Q: The target is a Caldicellulosiruptor protein containing an AMP-activated protein kinase glycogen-binding domain.

Target sequence: MKYRFECTFLEAERVYLEIISEKTGKKYIPMTRGDDSFVCELDLNPSDIYRYIFVIDDNIRLIDWAAPFTLPTEDGQIFSCIAINANGEILTYDFEPSIYVKDFSFCNDTVESGKLIYKRAFSRKDEKVCVRIEYKDVLGFHQSSILWYKPNGEFFVQSSGIVWSDDEGMDNITEWHYIQISDEMPTGKWKVKFFIDGLYILEDYFVITPSVYGIESGILKTNV

Starting minibinder: MKKLRVEIEADNLDKIEEIIEEVKGEIFIKPKKKDGKFFVVLILEIDEDDEELIEKIKEIAKR

Predicted complex (target, then binder):
Amino acid sequence: MKYRFECTFLEAERVYLEIISEKTGKKYIPMTRGDDSFVCELDLNPSDIYRYIFVIDDNIRLIDWAAPFTLPTEDGQIFSCIAINANGEILTYDFEPSIYVKDFSFCNDTVESGKLIYKRAFSRKDEKVCVRIEYKDVLGFHQSSILWYKPNGEFFVQSSGIVWSDDEGMDNITEWHYIQISDEMPTGKWKVKFFIDGLYILEDYFVITPSVYGIESGILKTNV
Amino acid sequence: MKKLRVEIEADNLDKIEEIIEEVKGEIFIKPKKKDGKFFVVLILEIDEDDEELIEKIKEIAKR
């Protein structure tokens, strides 16, 4: 059957569809930029299951929020899936998947403790920049992703997680994302973009403050 | 017709494909986590009188 794949990440220079089945093996297929999305169309076989993900600018991996279903792998990855029965019918969930973001906050640690401090300003003395995310009404398997951008606007790294529940749905699921602070991380205002299942949810910012070095030190920041 | 439920490790595409090939009826998917591992529950509409098919599907899932 013909199946149309669509990625709405228009900021990208290029997008590939990474797709695999047991019968055909793994393929990378370039997607064509249109007005509203990157697209490609494939003939998919009946009586088969396909795992796929969008590979954006060779370094960002987002699943498809429009996919029929989603499966994690044991190595901690997660993929969009399409499976087709012998009659050419697409398999679906027997429930409606859901996820609701309750809170998205920067903090000093990945542990729920009395030492947890919410803040937006970090120094090179901090170990890591953490984001604490609270969810409710979680049903099914979902990809959470944060894209981290340097002050100059360049992409730095993606962090991802799997947020899930089985038959009953869950309130108050907490997830942490983080990046280690290192010498290569410039000072200034950093941006994050948060995605669920490849769908853009929000953006936010944090700051890495400059250090003071000796008598000839530069400007000190007062809100560290 | 009845709904047979089978649990497959979520990343085992080979088993999922084998079961899909055997079943002509509707198939639904439900996520599950058990003992620290991710599974998918396939909910299969099959003829309850087709005992050979039922046993074949259970054997595939059990492997």

A: Every structure and outcome here is a computed prediction, not a laboratory measurement.

Q: Binder Ile20, in the first helix, touches target Ser47, Asn85 and Leu91. What does p.Ile20Glu do to affinity?

A: It sharply reduces predicted affinity, and the model cannot place the binder reliably. Burying a charge where a hydrophobic side chain sat is probably costly.

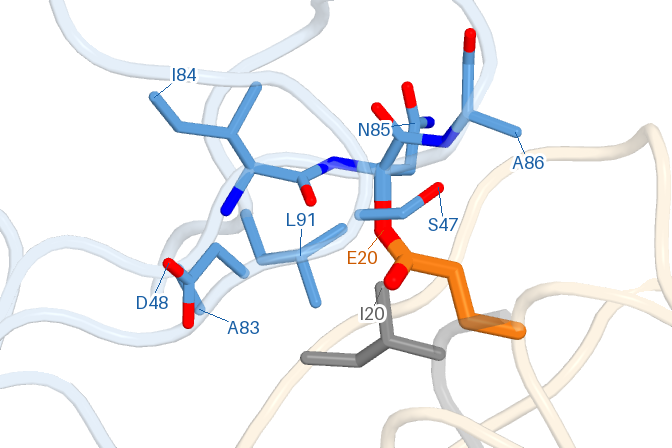
The p.Ile20Glu site near target Ser47, Asn85 and Leu91, with the old side chain gray, the new one orange and target residues blue. These views use one predicted model apiece and draw its polar contacts as dashes; the text goes by what most predictions agree on, which may be fewer bonds.

Q: Binder loop residue Asp11 touches target Thr73 and hydrogen-bonds to the backbone of Glu74, despite their like charges. What does p.Asp11Gly do to the strength of the complex?

A: It weakens the modelled complex. Glycine only grazes target Arg51 and Pro72. Losing the hydrogen bond and loosening the loop may outweigh any relief from repulsion.

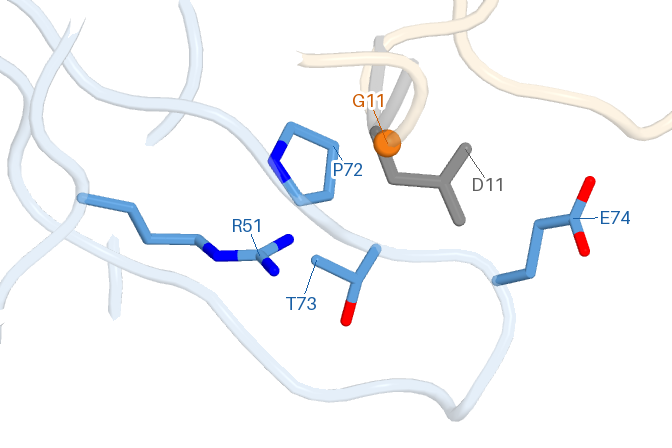
The p.Asp11Gly site with target Arg51, Pro72, Thr73 and Glu74.

Q: Binder Ile27, in the second strand, rests against target Leu91. With p.Ile27Val, does the binder hold on any differently?

A: Yes, its predicted hold weakens. Valine still reaches Leu91 but, being one carbon smaller, probably fills the space less well.

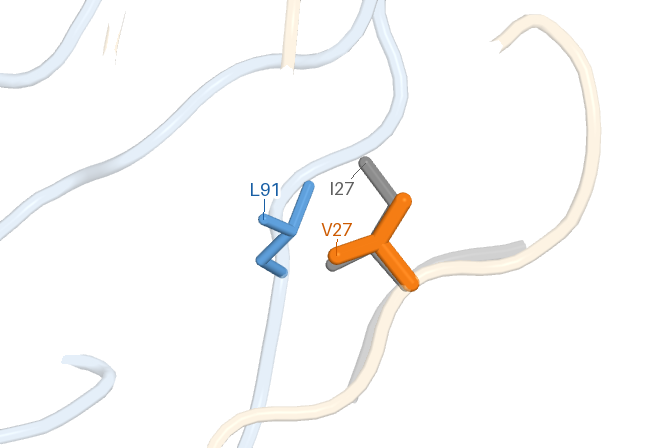
The p.Ile27Val site beside target Leu91.

Q: Binder Ile27 meets target Leu91, while third-strand Ile43 meets target Asp94. Is p.Ile27Trp+p.Ile43Tyr stronger or weaker than the incumbent, still the starting design?

A: Far weaker, by prediction. Tryptophan spreads across target Ala83, Ile84, Asn85 and Leu91, while tyrosine scarcely reaches Asp94. Binder Ile29 and Asp11 lose hydrogen bonds to the backbones of target Asp94 and Glu74, respectively. Added bulk may pry the chains apart, though neither mutation can be blamed alone.

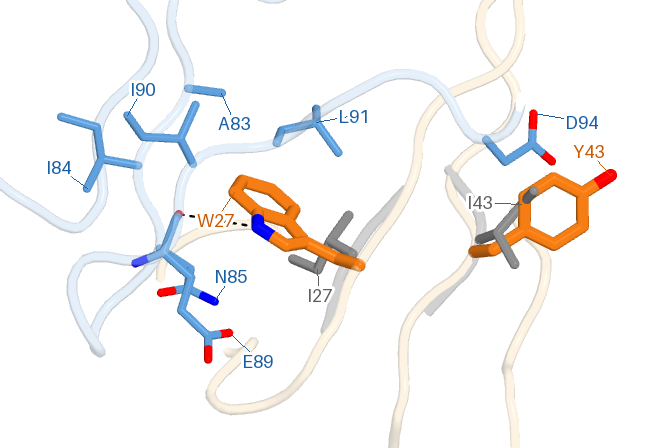
The p.Ile27Trp+p.Ile43Tyr sites with target Ala83, Ile84, Asn85, Leu91 and Asp94.

Q: Binder Ile20 touches target Ser47, Asn85 and Leu91, and second-strand Phe28 lies against target Asp94. Does binding get worse or better with p.Ile20Leu+p.Phe28Lys?

A: Better, the prediction says, so this becomes the incumbent. Leu20 contacts target Ser47, Asp48 and Leu91, and its backbone hydrogen-bonds to Ser47 and Ala86. Lys28 keeps the Asp94 contact and adds a hydrogen bond to target Thr92. Leucine may seat the helix better, and lysine suits an acidic neighbour, but this variant cannot separate their effects.

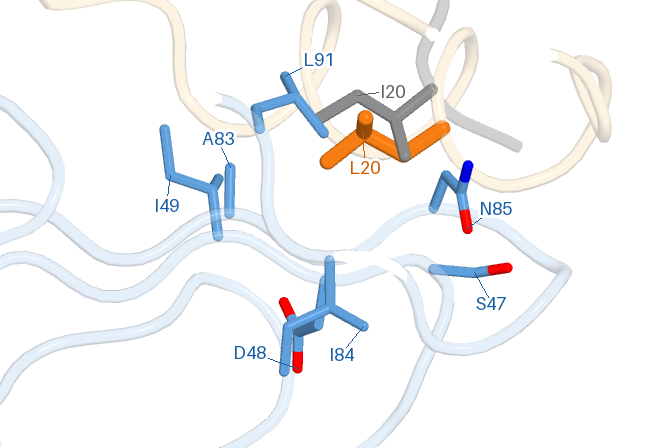
The p.Ile20Leu site with target Ser47, Asp48, Ile49 and Leu91.

Q: Binder Ile43 still touches target Asp94. What does p.Ile43Lys do to affinity?

A: It leaves predicted affinity about the same, so Ile43 stays. Lysine adds a salt bridge to Asp94, perhaps worth little more than the interactions with water it replaces.

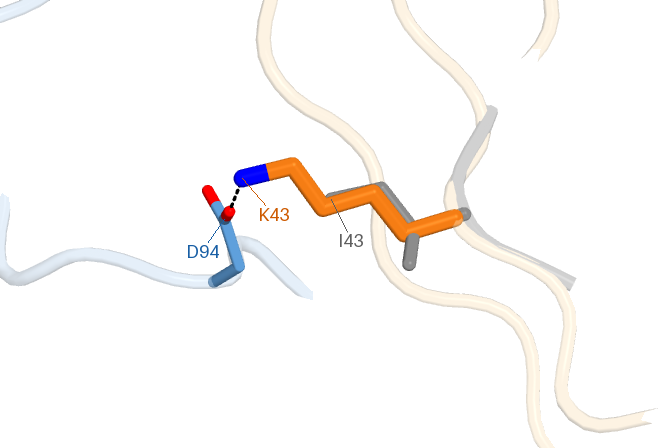
The p.Ile43Lys site beside target Asp94.

Q: Binder loop residue Ala10 just brushes target Leu71 and Pro72. What does p.Ala10Val do to the strength of the complex?

A: It strengthens the modelled complex and is carried forward. Valine sits against Pro72, its extra methyl groups probably filling a small gap beside the nonpolar ring.

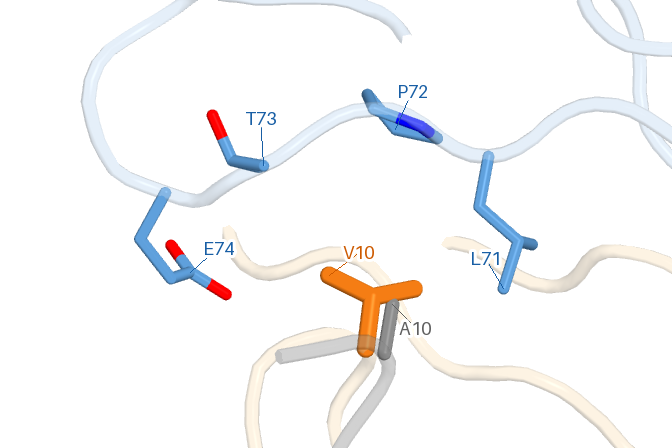
The p.Ala10Val site with target Leu71, Pro72, Thr73 and Glu74.

Q: Binder Phe38, in the third strand, contacts target Pro72, Phe141 and Trp164. With p.Phe38Lys, does the binder hold on any differently?

A: Yes, it is predicted to hold on better, and Lys38 joins the incumbent. Lysine keeps the same partners. Its hydrocarbon stem may preserve the packing while its charge complements the aromatic rings or nearby target Glu74, though the contacts alone do not establish this.

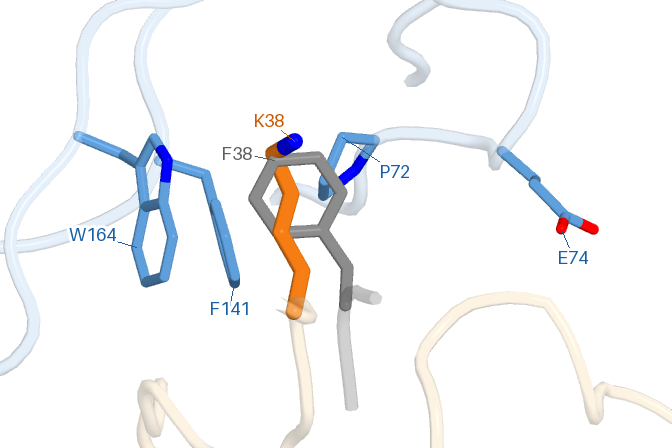
The p.Phe38Lys site with target Pro72, Glu74, Phe141 and Trp164.

Q: In the binder's first helix, Glu17 forms a salt bridge with target Lys23, and Leu20 now nestles among target Ser47, Asp48, Ile49, Ala83, Asn85 and Leu91. Is p.Glu17Tyr+p.Leu20His stronger or weaker than the incumbent?

A: Much weaker in the prediction. Tyrosine meets target Asp48 and Ile49 but gives up the salt bridge. Histidine touches target Ala83, Ile84 and Asn85, without leucine's backbone hydrogen bonds. Either loss could unseat the helix.

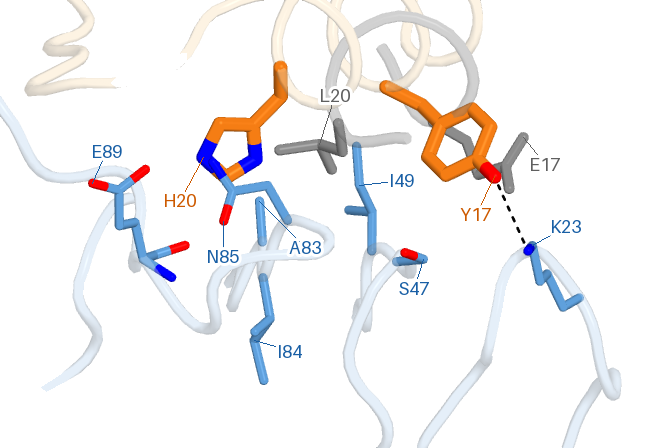
The p.Glu17Tyr+p.Leu20His sites with target Lys23, Ser47, Ile49, Ala83, Ile84 and Asn85.

Q: Binder Lys28 hydrogen-bonds to target Thr92 and touches Tyr93 and Asp94. Its neighbour Ile29 contacts target Phe69 and Tyr93, pairing backbones with Thr92 and Asp94. Does binding get worse or better with p.Lys28Met+p.Ile29Leu?

A: Worse, as modelled. Leu29 keeps those contacts, whereas Met28 retains only Asp94. Losing lysine's amino group and its hydrogen bond is a plausible cause, although leucine's different shape may also matter.

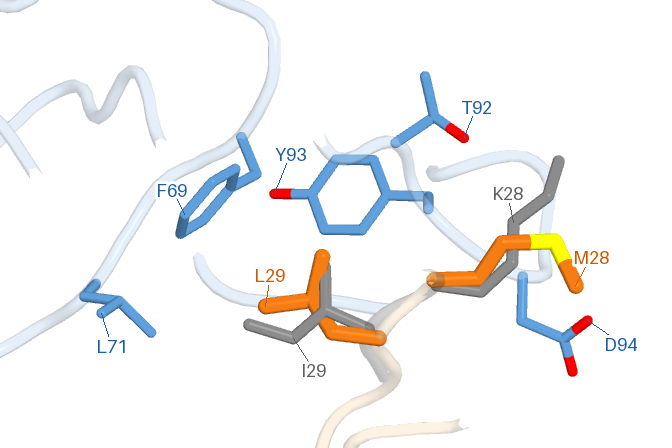
The p.Lys28Met+p.Ile29Leu sites with target Phe69, Thr92, Tyr93 and Asp94.

Q: Binder Leu20 reaches from target Ser47 and Ile49 across to Ala83 and Leu91. What does the reversion p.Leu20Ile do to affinity?

A: It reduces predicted affinity. Isoleucine touches only Ser47 and Leu91, and the backbone hydrogen bonds to target Ser47 and Ala86 disappear. This supports a contribution from leucine itself, probably because branching farther from the backbone fits this site better.

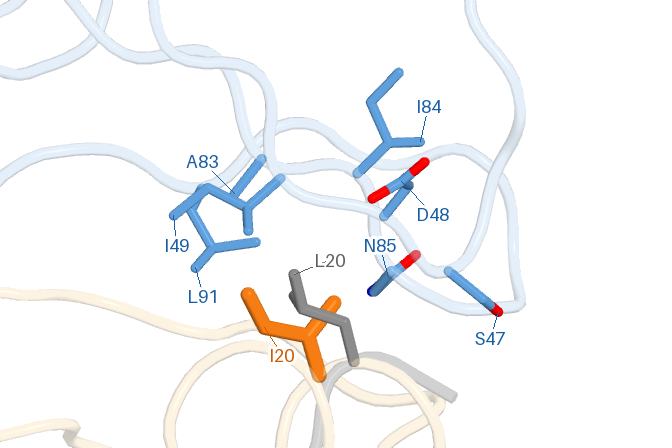
The p.Leu20Ile site with target Ser47, Ile49, Ala83, Asn85 and Leu91.

Q: Binder Val10 touches target Pro72, and Leu13, in the binder's first helix, meets target Glu22 and Arg51. What does p.Val10Met+p.Leu13Tyr do to the strength of the complex?

A: It weakens the computed complex. Methionine adds target Leu71 and Phe141, and tyrosine adds Ile49 and Leu71, but binder Lys38 loses Pro72 and Phe141. The larger side chains may be crowding out a useful neighbour.

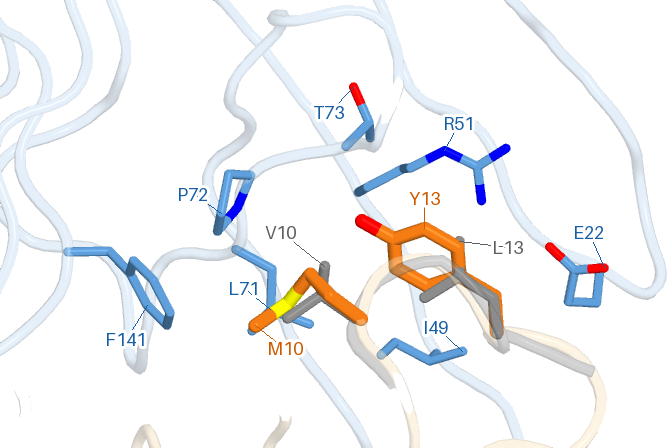
The p.Val10Met+p.Leu13Tyr sites with target Glu22, Ile49, Arg51, Leu71, Pro72 and Phe141.

Q: In the binder, helical Asp14 grazes target Glu22, and third-strand Lys37 has no lasting target contact. With p.Asp14Phe+p.Lys37Ile, does the binder hold on any differently?

A: Yes, its expected hold is weaker. Neither new residue consistently reaches the target, so contacts do not explain the result. Hydrophobic groups may simply suit these apparently exposed positions poorly.

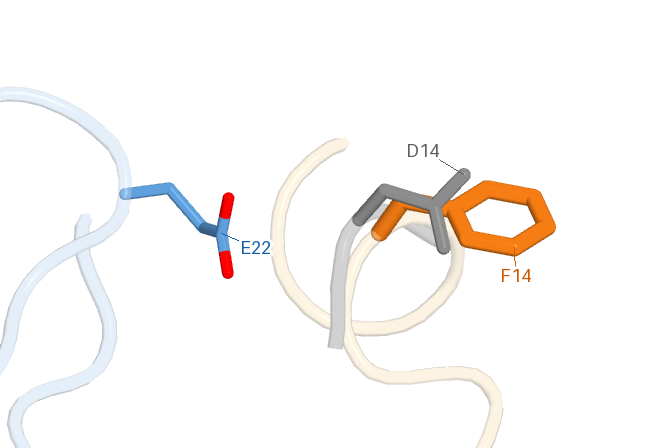
The p.Asp14Phe site near target Glu22.

Q: Binder Lys30, in the second strand, lies against target Phe95. Is p.Lys30Ile stronger or weaker than the incumbent?

A: It is predicted to be far weaker. Isoleucine touches target Asp94 instead, and binder Ile29 loses target Tyr93. A short, branched side chain probably cannot match lysine's reach along the aromatic ring.

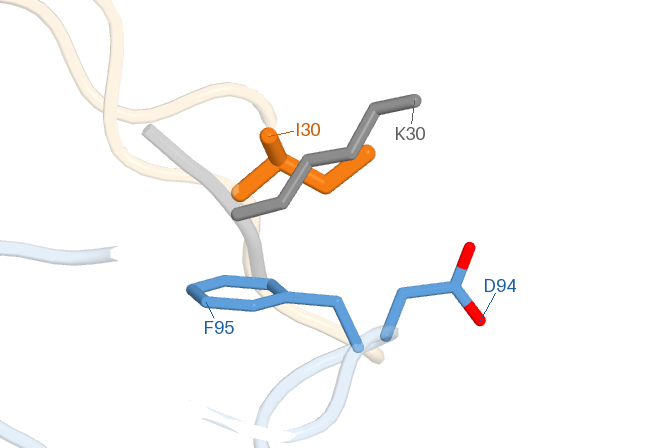
The p.Lys30Ile site with target Asp94 and Phe95.

Q: Binder loop residue Val23 shares a backbone hydrogen bond with target Ala86, and second-strand Pro31 sits among target Phe95, Phe141, Trp164 and Asp166. Does binding get worse or better with p.Val23Ser+p.Pro31Ile?

A: Much worse, by prediction, with no dependable bound arrangement from which to read contacts. Isoleucine may fit the aromatic cluster poorly, or serine may unsettle the loop.

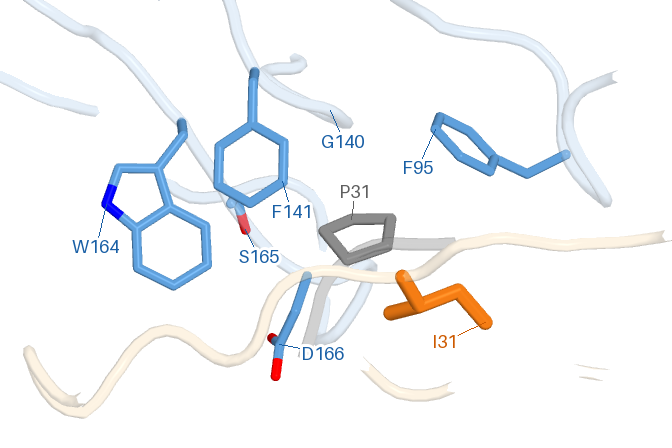
The p.Pro31Ile site, with the variant laid onto the incumbent's pose, near target Phe95, Phe141, Trp164 and Asp166.

Q: Which design comes out best overall?

A: The one carrying p.Ala10Val+p.Ile20Leu+p.Phe28Lys+p.Phe38Lys, which has a confidently modelled interface and far better predicted binding than the start.

Its sequence: MKKLRVEIEVDNLDKIEEILEEVKGEIKIKPKKKDGKKFVVLILEIDEDDEELIEKIKEIAKR

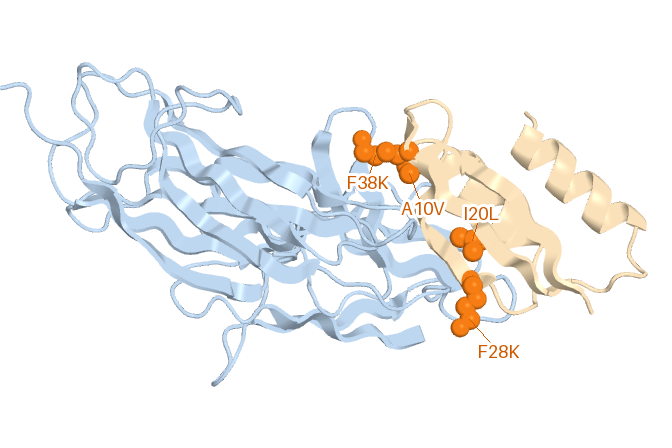
The whole final complex, with the target pale blue, the binder pale orange and side chains that differ from the start as orange spheres.

Q: What does this target want from a binder?

A: The predictions favor a binder strand paired, through Ile29, with the backbone of target Thr92 and Asp94. Along it they favor isoleucine at 27 against target Leu91, a long hydrogen-bond donor at 28 for Thr92, and lysine at 30 against Phe95. Compact Pro31 appears to suit the target's aromatic cluster, though it is never changed alone.

Elsewhere in the binder, they favor leucine at 20, a modest hydrophobe at 10 against target Pro72, and lysine over phenylalanine at 38 beside target Phe141 and Trp164. The best design also keeps Asp11's hydrogen bond to target Glu74 and Glu17's salt bridge to target Lys23.

They disfavor a negative charge at binder position 20, glycine at 11 and trimming Ile27. Paired mutations also caution against crowding the interface with bulky residues or making the outer surface greasy. Extra contacts, even a salt bridge, do not guarantee better predicted binding.